Side-chain edits in a minibinder against a DUF4279 domain-containing protein

The target was a DUF4279 domain-containing protein from Eubacteriales, and the sequence used may represent a single domain of it.

Target sequence: MDKTNIKVDFRIVGDNFEPSDITSKLSLTPTSAWKKGDKFTRREKNLEKKYSCWRISTGYEESVDIVLQLNKIINILNDKKAILQDLKKVYSFDYRIDAVINIENGEAPALYIESEIIKFANDIGAELDFDLYILS

Starting binder sequence: MPRLRIVLRFKNGEVKLRISFDDPDTGEKVHIEFRSSLDSGPLAFFLPSESSSSFPFSRKFRFFIKDSDPDKDKFEKVKERLKELFKKLFS

Modelled complex:
């Protein structure tokens, strides 16, 4: 993209779990998912996944509004908070909310996070990760 | 390309903040880490696209937790370090 763009992911990460169990419990179709040991190829090398992951994503969208993009994911999860809290009692999951920001032409978004987003992340114990790449 | 990463982790009423910057062209690397209680101080960062003296009128992207008892000296040091990095990157 030739303009500043943002992707927001929510990921459930664990050593070894069956992602279809998460899909069923949340009644949400993930954007992608894998299980530890799954094979894949990168740059003609045969590799395997080192952990299990269940992921929903906005994909990359042109935006300078990180809060708007974060809320797209949080709104999907808002009625799932109790289930997410219960799952952490049973599994040794890590929850992550990842924002990847590709900055083009010096057009960086302002970096602040509203208290509602902080409260949501804290309530489910999710790590917030803002990853800014300064491309031009 | 330069990369700035900001990570917040929540455990036991604490927030742990990690900020890292890596410029592979110059070899510059910065790492800042501190902890704060959620009850005692939210982390509020103001990181404008070009200058920290011009608060962006978009109020949608700002790291801010109200209602905590802030340790302003810790936050100001982190803010000043980040201002220096962004001035360098976007000046």
């Amino acid at each position: 993209m030739d303009k500043t763009n943002i992707k927001v992911d929510f990921r459930i990460v664990g050593d070894n779990f069956e992602p279809s169990d998460i899909t069923s419990k949340l009644s949400l179709t993930p954007t992608s998912a894998w299980k530890k040991g799954d094979k894949f190829t990168r740059r003609e090398k045969n590799l395997e996944k080192k952990y299990s992951c269940w992921r929903i994503s906005t994909g990359y969208e042109e935006s300078v509004d990180i809060v708007l993009q974060l809320n797209k994911i949080i709104n999907i999860l808002n009625d799932k908070k109790a289930i997410l809290q219960d799952l952490k009692k049973v599994y040794s999951f890590d929850y992550r909310i990842d924002a990847v920001i590709n900055i083009e032409n010096g057009e960086a978004p302002a970096l602040y996070i509203e208290s509602e987003i902080i409260k949501f992340a804290n309530d489910i114990g999710a790590e917030l990760d803002f990853d800014l790449y300064i491309l031009s | 390309m330069p990369r700035l990463r900001i990570v917040l982790r929540f455990k036991n009423g604490e927030v742990k903040l990690r900020i890292s910057f890596d410029d592979p062209d110059t070899g510059e690397k910065v790492h800042i880490e501190f902890r704060s209680s959620l009850d005692s101080g939210p982390l509020a960062f103001f990181l404008p696209s070009e200058s920290s003296s011009s608060f962006p009128f978009s109020r949608k992207f700002r790291f801010f937790i109200k209602d905590s008892d802030p340790d302003k000296d810790k936050f100001e040091k982190v803010k000043e370090r980040l201002k220096e990095l962004f001035k360098k990157l976007f000046s």

The site lay along the target strand running from E127 to I134 and extended to L111 and the helix bearing I118, A121 and N122. The binder's first strand paired with the target strand through backbone hydrogen bonds. All structures were generated by modelling, and the effects on binding were predicted from those interfaces rather than measured. Each design was built on the running best, initially the starting binder. All edits were in the 91-residue binder, and any higher residue number belongs to the target.

The first design combined R3M, I6V and R9N in the binder's first strand. R3 had formed a salt bridge with the target's D131 and both hydrogen-bonded to and rested against Y133. I6 had touched L111 and F130, with a backbone bond to the latter, and R9 had formed a salt bridge with E127. Under this variant, interaction with the target was predicted to be strongly disfavoured. The binder could not be placed reliably. Lost charge pairing and a shorter hydrophobic side chain were both plausible causes.

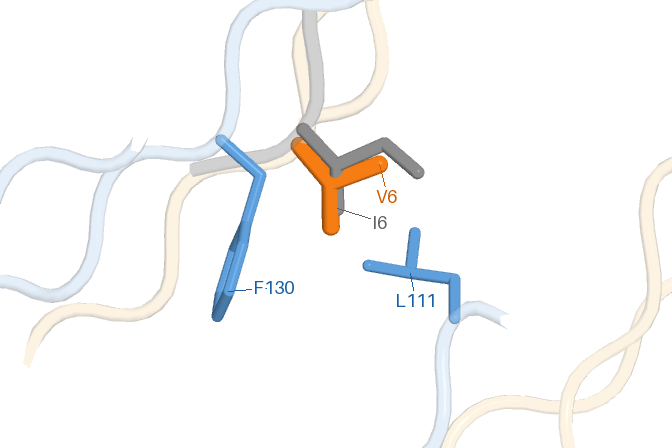
Position 6 of the binder in I6V, with the old side chain in gray, the new one in orange and target residues L111 and F130 in blue. Throughout, dashed lines are the polar contacts of just the one model drawn; only those that persist from model to model count as bonds in the text.

The next design joined R3K and F61S to I6V, altering the arginine that paired with D131 and two residues, I6 and the loop residue F61, that touched the target's L111. Against the running best, the computed outcome was strongly negative for binding. Again no dependable pose emerged. Lysine retained the positive charge, so keeping that charge was not enough in this combination.

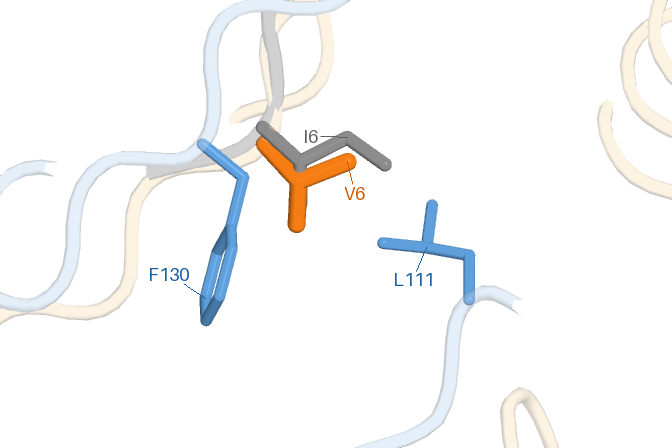
The I6V edit beside target residues L111 and F130.

I6T was then tried alone, at the position facing the target's L111 and F130. In terms of predicted binding, it made the binder inferior to the running best. The pose shifted, and T6 kept the backbone bond to F130 but lost the side-chain contacts. Threonine suits a strand, but being smaller and more polar it probably covered this hydrophobic patch less well.

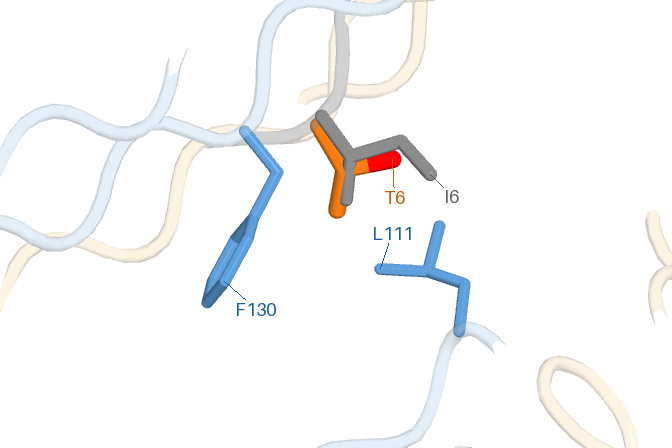
The I6T edit with target residues L111 and F130.

Another design combined R5L, I6V and L8V. R5 had formed a salt bridge with the target's D129 and touched D131, I6 had met L111 and F130, and L8 had lain against L128 and F130 while backbone-bonded to L128. For this variant, modelled binding deteriorated sharply, and no trustworthy pose was found. The edits removed a charge pair and shortened two hydrophobic side chains. I6V was common to all three unplaced designs so far, which made it suspect without isolating its effect.

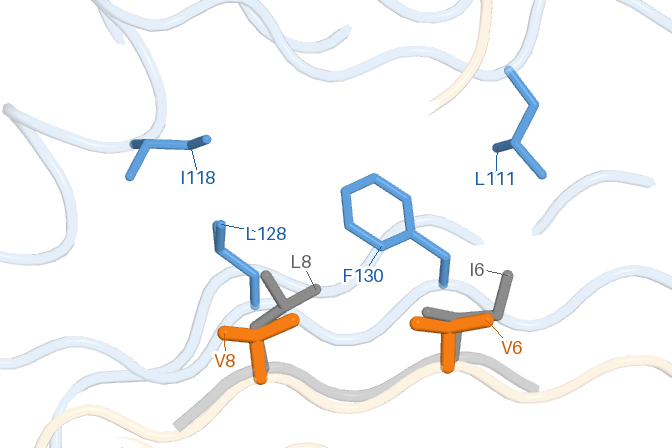
L8V and I6V near target residues L111, I118, L128 and F130.

F61A removed the loop phenylalanine that had touched the target's L111. The predicted effect was that binding became neither stronger nor weaker. A61 made no lasting contact, and the binder's M1 lost touch with I134. The ring therefore seemed to contribute little.

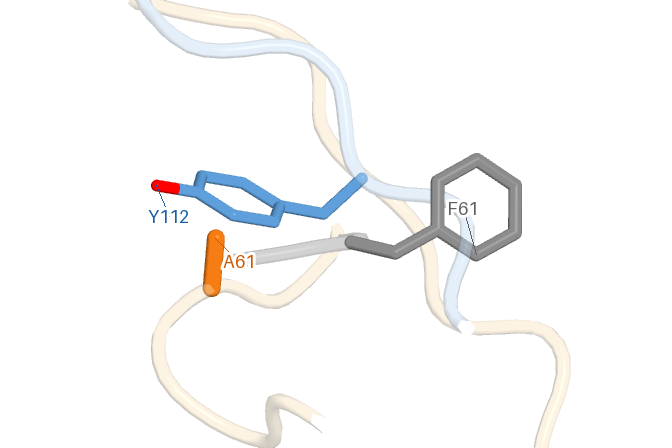
F61A near target residue Y112, with the old binder laid onto the new pose.

R3Q, F45S and L47F were tested together. Besides R3 with its partners D131 and Y133, they affected F45, a fourth-strand residue that only grazed the target's L111 and Y112, and L47, a loop residue against L111. Under this variant, interaction was predicted to be disfavoured. In a shifted pose, Q3 hydrogen-bonded to D131 and Y133 without a salt bridge, S45 had no stable contact, and F47 reached I118. The binder's L8 also left F130. Lost charge or lost hydrophobic contact could each have contributed.

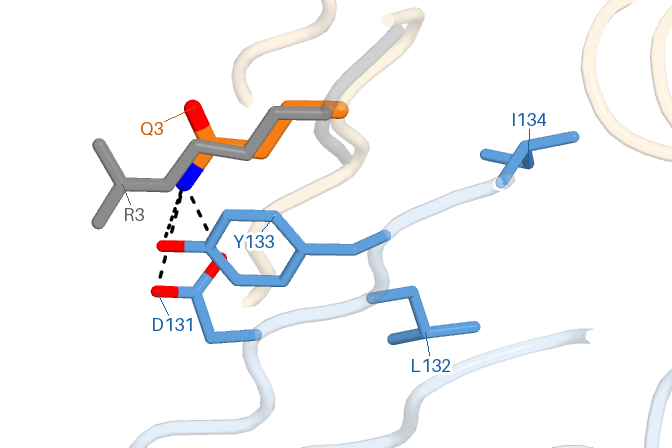
R3Q beside the target strand from D131 to I134.

R3L changed only the arginine that engaged the target's D131 and Y133. The computed outcome was negative for binding relative to the running best. L3 made a backbone bond with L132 and touched I134, while the binder's P2 moved against D131 and Y133 and its M1 lost its contacts. Leucine could not pair with the aspartate, and the end of the strand appeared to have slipped.

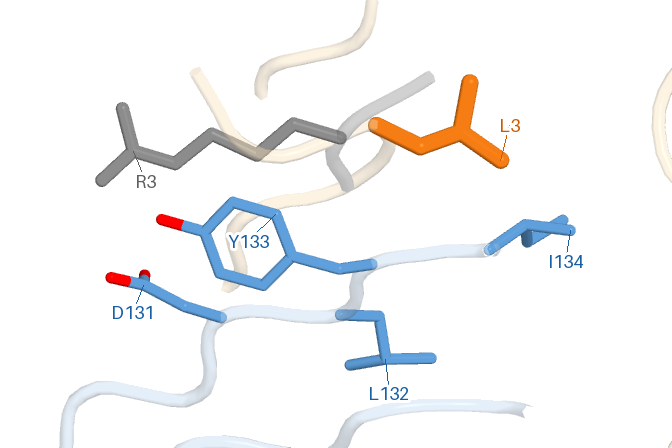
R3L with target residues D131, L132, Y133 and I134.

R3Y replaced the same partner of D131 and Y133 with an aromatic residue. In terms of expected binding, this left the binder inferior to the running best. Y3 touched both target residues and hydrogen-bonded to D131, and the binder's R5 took up a salt bridge with that aspartate. Neither apparently compensated. Together with the glutamine and leucine variants, this suggested that position 3 benefited from arginine's combination of charge, reach and hydrogen bonding.

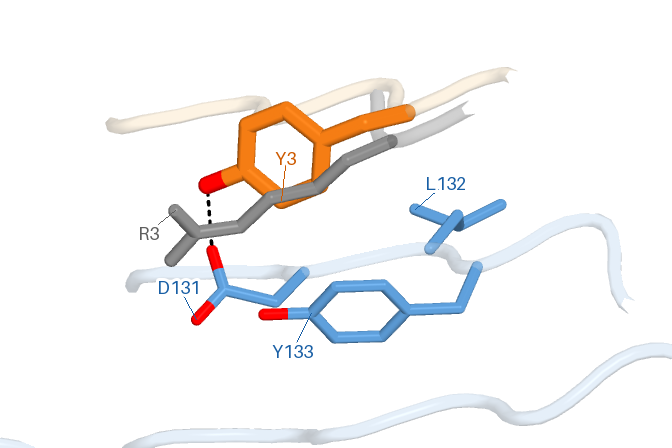
R3Y with target residues D131, L132 and Y133.

F63E introduced an acid at a binder loop position that had no regular target contact. For this variant, predicted binding persisted essentially unchanged. E63 also stayed clear of the target, which probably explained the tolerance, although the pose shifted, bringing the binder's R5 near the like-charged R96 and taking its F90 away from I103.

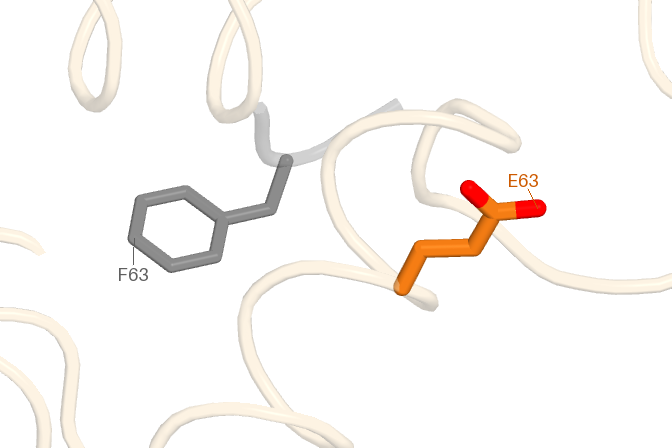
F63E with the old binder laid onto the new pose and no target residue close enough to draw.

L43I altered a residue in the binder's fourth strand that had made no consistent contact with the target. The predicted effect was stronger binding, and this design became the running best. I43 formed a backbone bond with the target's I113 and rested against I118. Nearby, the binder's F45 gained a backbone bond with L111, and its P42 met Y112. Isoleucine branches close to the backbone and favours an extended conformation, so it may have helped this strand pair with a second target strand.

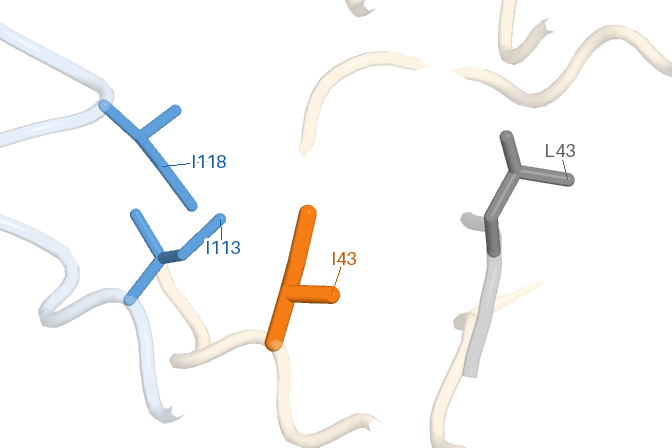
L43I with target residues I113 and I118, the old binder laid onto the new pose.

With L43I carried forward, P2W replaced the proline that touched the target's I134 and bonded to its backbone. Under this variant, interaction was predicted to be disfavoured. W2 kept both interactions, while the binder's F90 lost contact with I103. The larger ring gained no new partner, but the contacts did not clearly explain the decline.

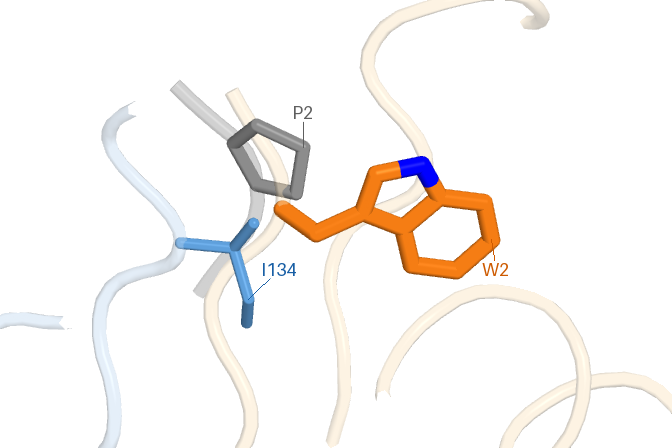
P2W beside target residue I134.

S40N changed a binder loop serine that had no settled contact with the target. Compared with the running best, the computed outcome was flat for binding. N40 touched the target's K119, while the binder's L8 lost its side-chain contact with L128. The gain and loss may have offset each other, or both may have been minor.

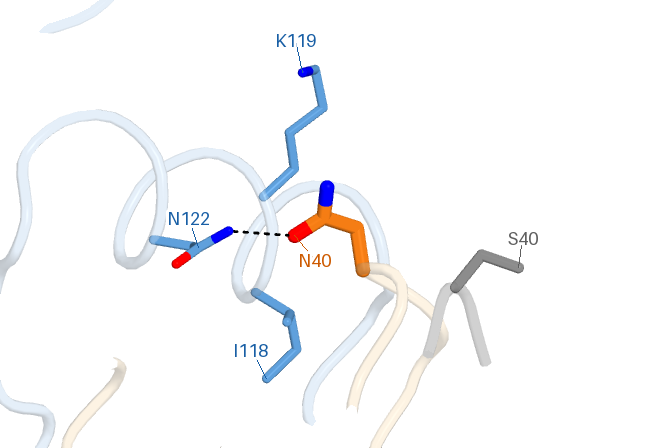
S40N near target residues I118, K119 and N122.

P2I, L8I and L47Q were then combined. P2 and L8 had touched the target's I134 and L128, respectively, and bonded to their backbones, whereas L47 now only brushed A110. In terms of predicted binding, the result was on par with the running best, and the edits were not kept. I2 and I8 preserved their predecessors' interactions, and Q47 stood clear of the target. Isoleucine seemed an adequate hydrophobic substitute at both strand positions.

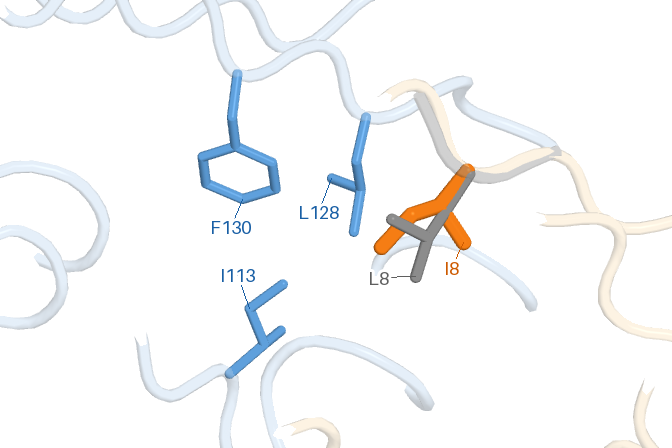
L8I among target residues I113, L128 and F130.

A further design combined P2I, I6T and R62V. P2 had touched and bonded to the target's I134, I6 by now held only its backbone bond to F130, and the loop residue R62 had no persistent contact. For this variant, modelled binding improved greatly, and it became the running best. I2 and T6 made just their backbone bonds, and V62 remained off the interface. The gains lay elsewhere, as the binder's F45 reached I113 and F130 and its R5 settled against D129, although its F90 left I103 and A108. Threonine may have been acceptable here because I6 had already lost the side-chain contacts it made in the starting binder, and its smaller size may have left room for F45. No single edit could be credited.

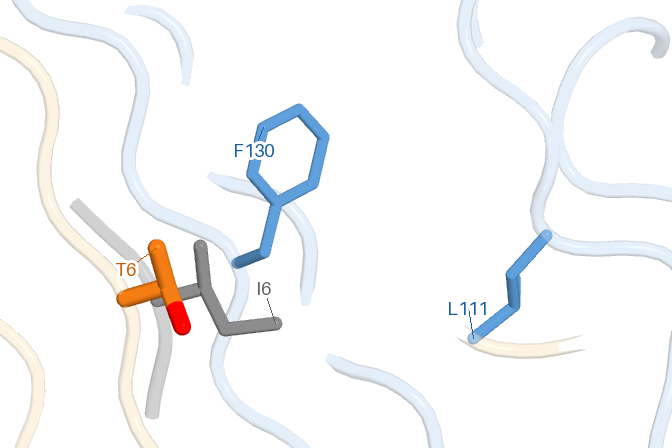
I6T in the new combination, with target residues L111 and F130.

On that background, S40N, A44Q and F45L were introduced. S40 had lightly touched the target's S115 and I118, and A44 had rested on Y112. F45 had bonded to the backbone of L111 and nestled among L111, I113, F130 and L132. The predicted effect was much weaker binding. N40 made no stable contact, Q44 only skimmed L111 and Y112, and L45 kept L111 and I113 but lost F130 and L132. The binder's F46 also left I103 and A108. Leucine was probably too short to span the two target strands, though glutamine's poorer fit against Y112 could also have mattered.

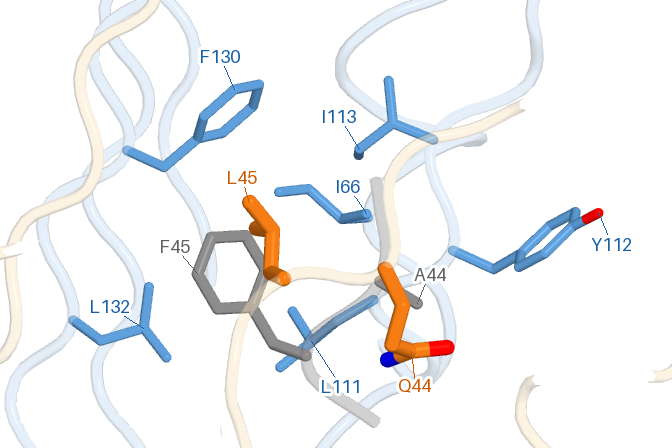
F45L and A44Q with the target's I66, L111, Y112, I113, F130 and L132.

L8N, F57R and F90T replaced three hydrophobic binder residues. L8 had lain against the target's L128 and F130 and bonded to the backbone of L128. The loop residue F57 had touched G106, A108 and I134, and the helical F90 had touched N105, G106, I134 and S136. Under this variant, interaction was predicted to be strongly disfavoured, and the binder could not be positioned with confidence. Polar or charged groups probably suited these largely nonpolar contacts poorly, but their separate effects were unresolved.

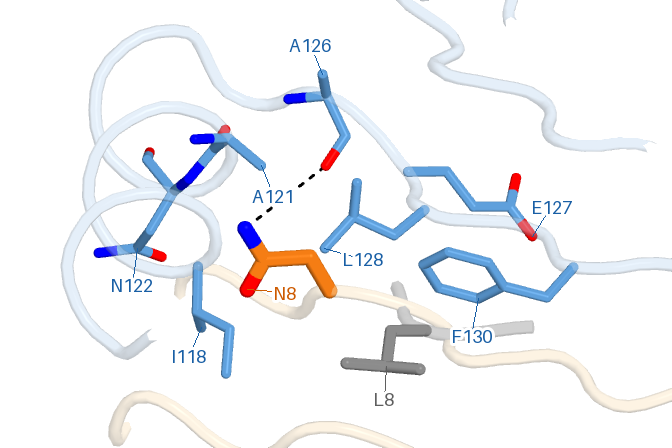
L8N near target residues including I118, A121, L128 and F130.

The best design overall carried P2I, I6T, L43I and R62V. It had a confidently modelled interface and was predicted to bind far better than the starting binder.

Final binder sequence: MIRLRTVLRFKNGEVKLRISFDDPDTGEKVHIEFRSSLDSGPIAFFLPSESSSSFPFSRKFVFFIKDSDPDKDKFEKVKERLKELFKKLFS

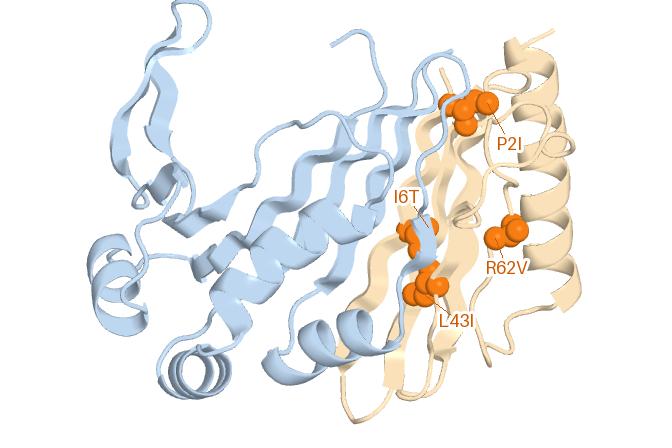
The final complex, with the target in pale blue, the binder in pale orange and the side chains that differ from the start as orange spheres.

Taken together, the predictions favoured a binder that paired with two target strands, using positions 2, 4, 6 and 8 along L128 to I134 and positions 43, 45 and 46 along L111 to I113. They favoured isoleucine at binder position 43 and arginine at position 3, facing the target's D131 and Y133. Less directly, they supported arginines at 5 and 9 opposite D129 and E127, leucine or isoleucine at 8, alanine at 44 against Y112, and phenylalanine at 45 reaching F130 and L132. Binder phenylalanines also covered the target helix from position 10 and the region around I134 from positions 57, 86 and 90. Threonine at 6 was favoured only in the later combination, while loop positions 40, 61 and 63 tolerated the single edits tried. The predictions argued against uncharged residues at 3, tryptophan at 2, combinations containing valine at 6, and combinations that shrank the ring at 45 or made positions 8, 57 and 90 polar.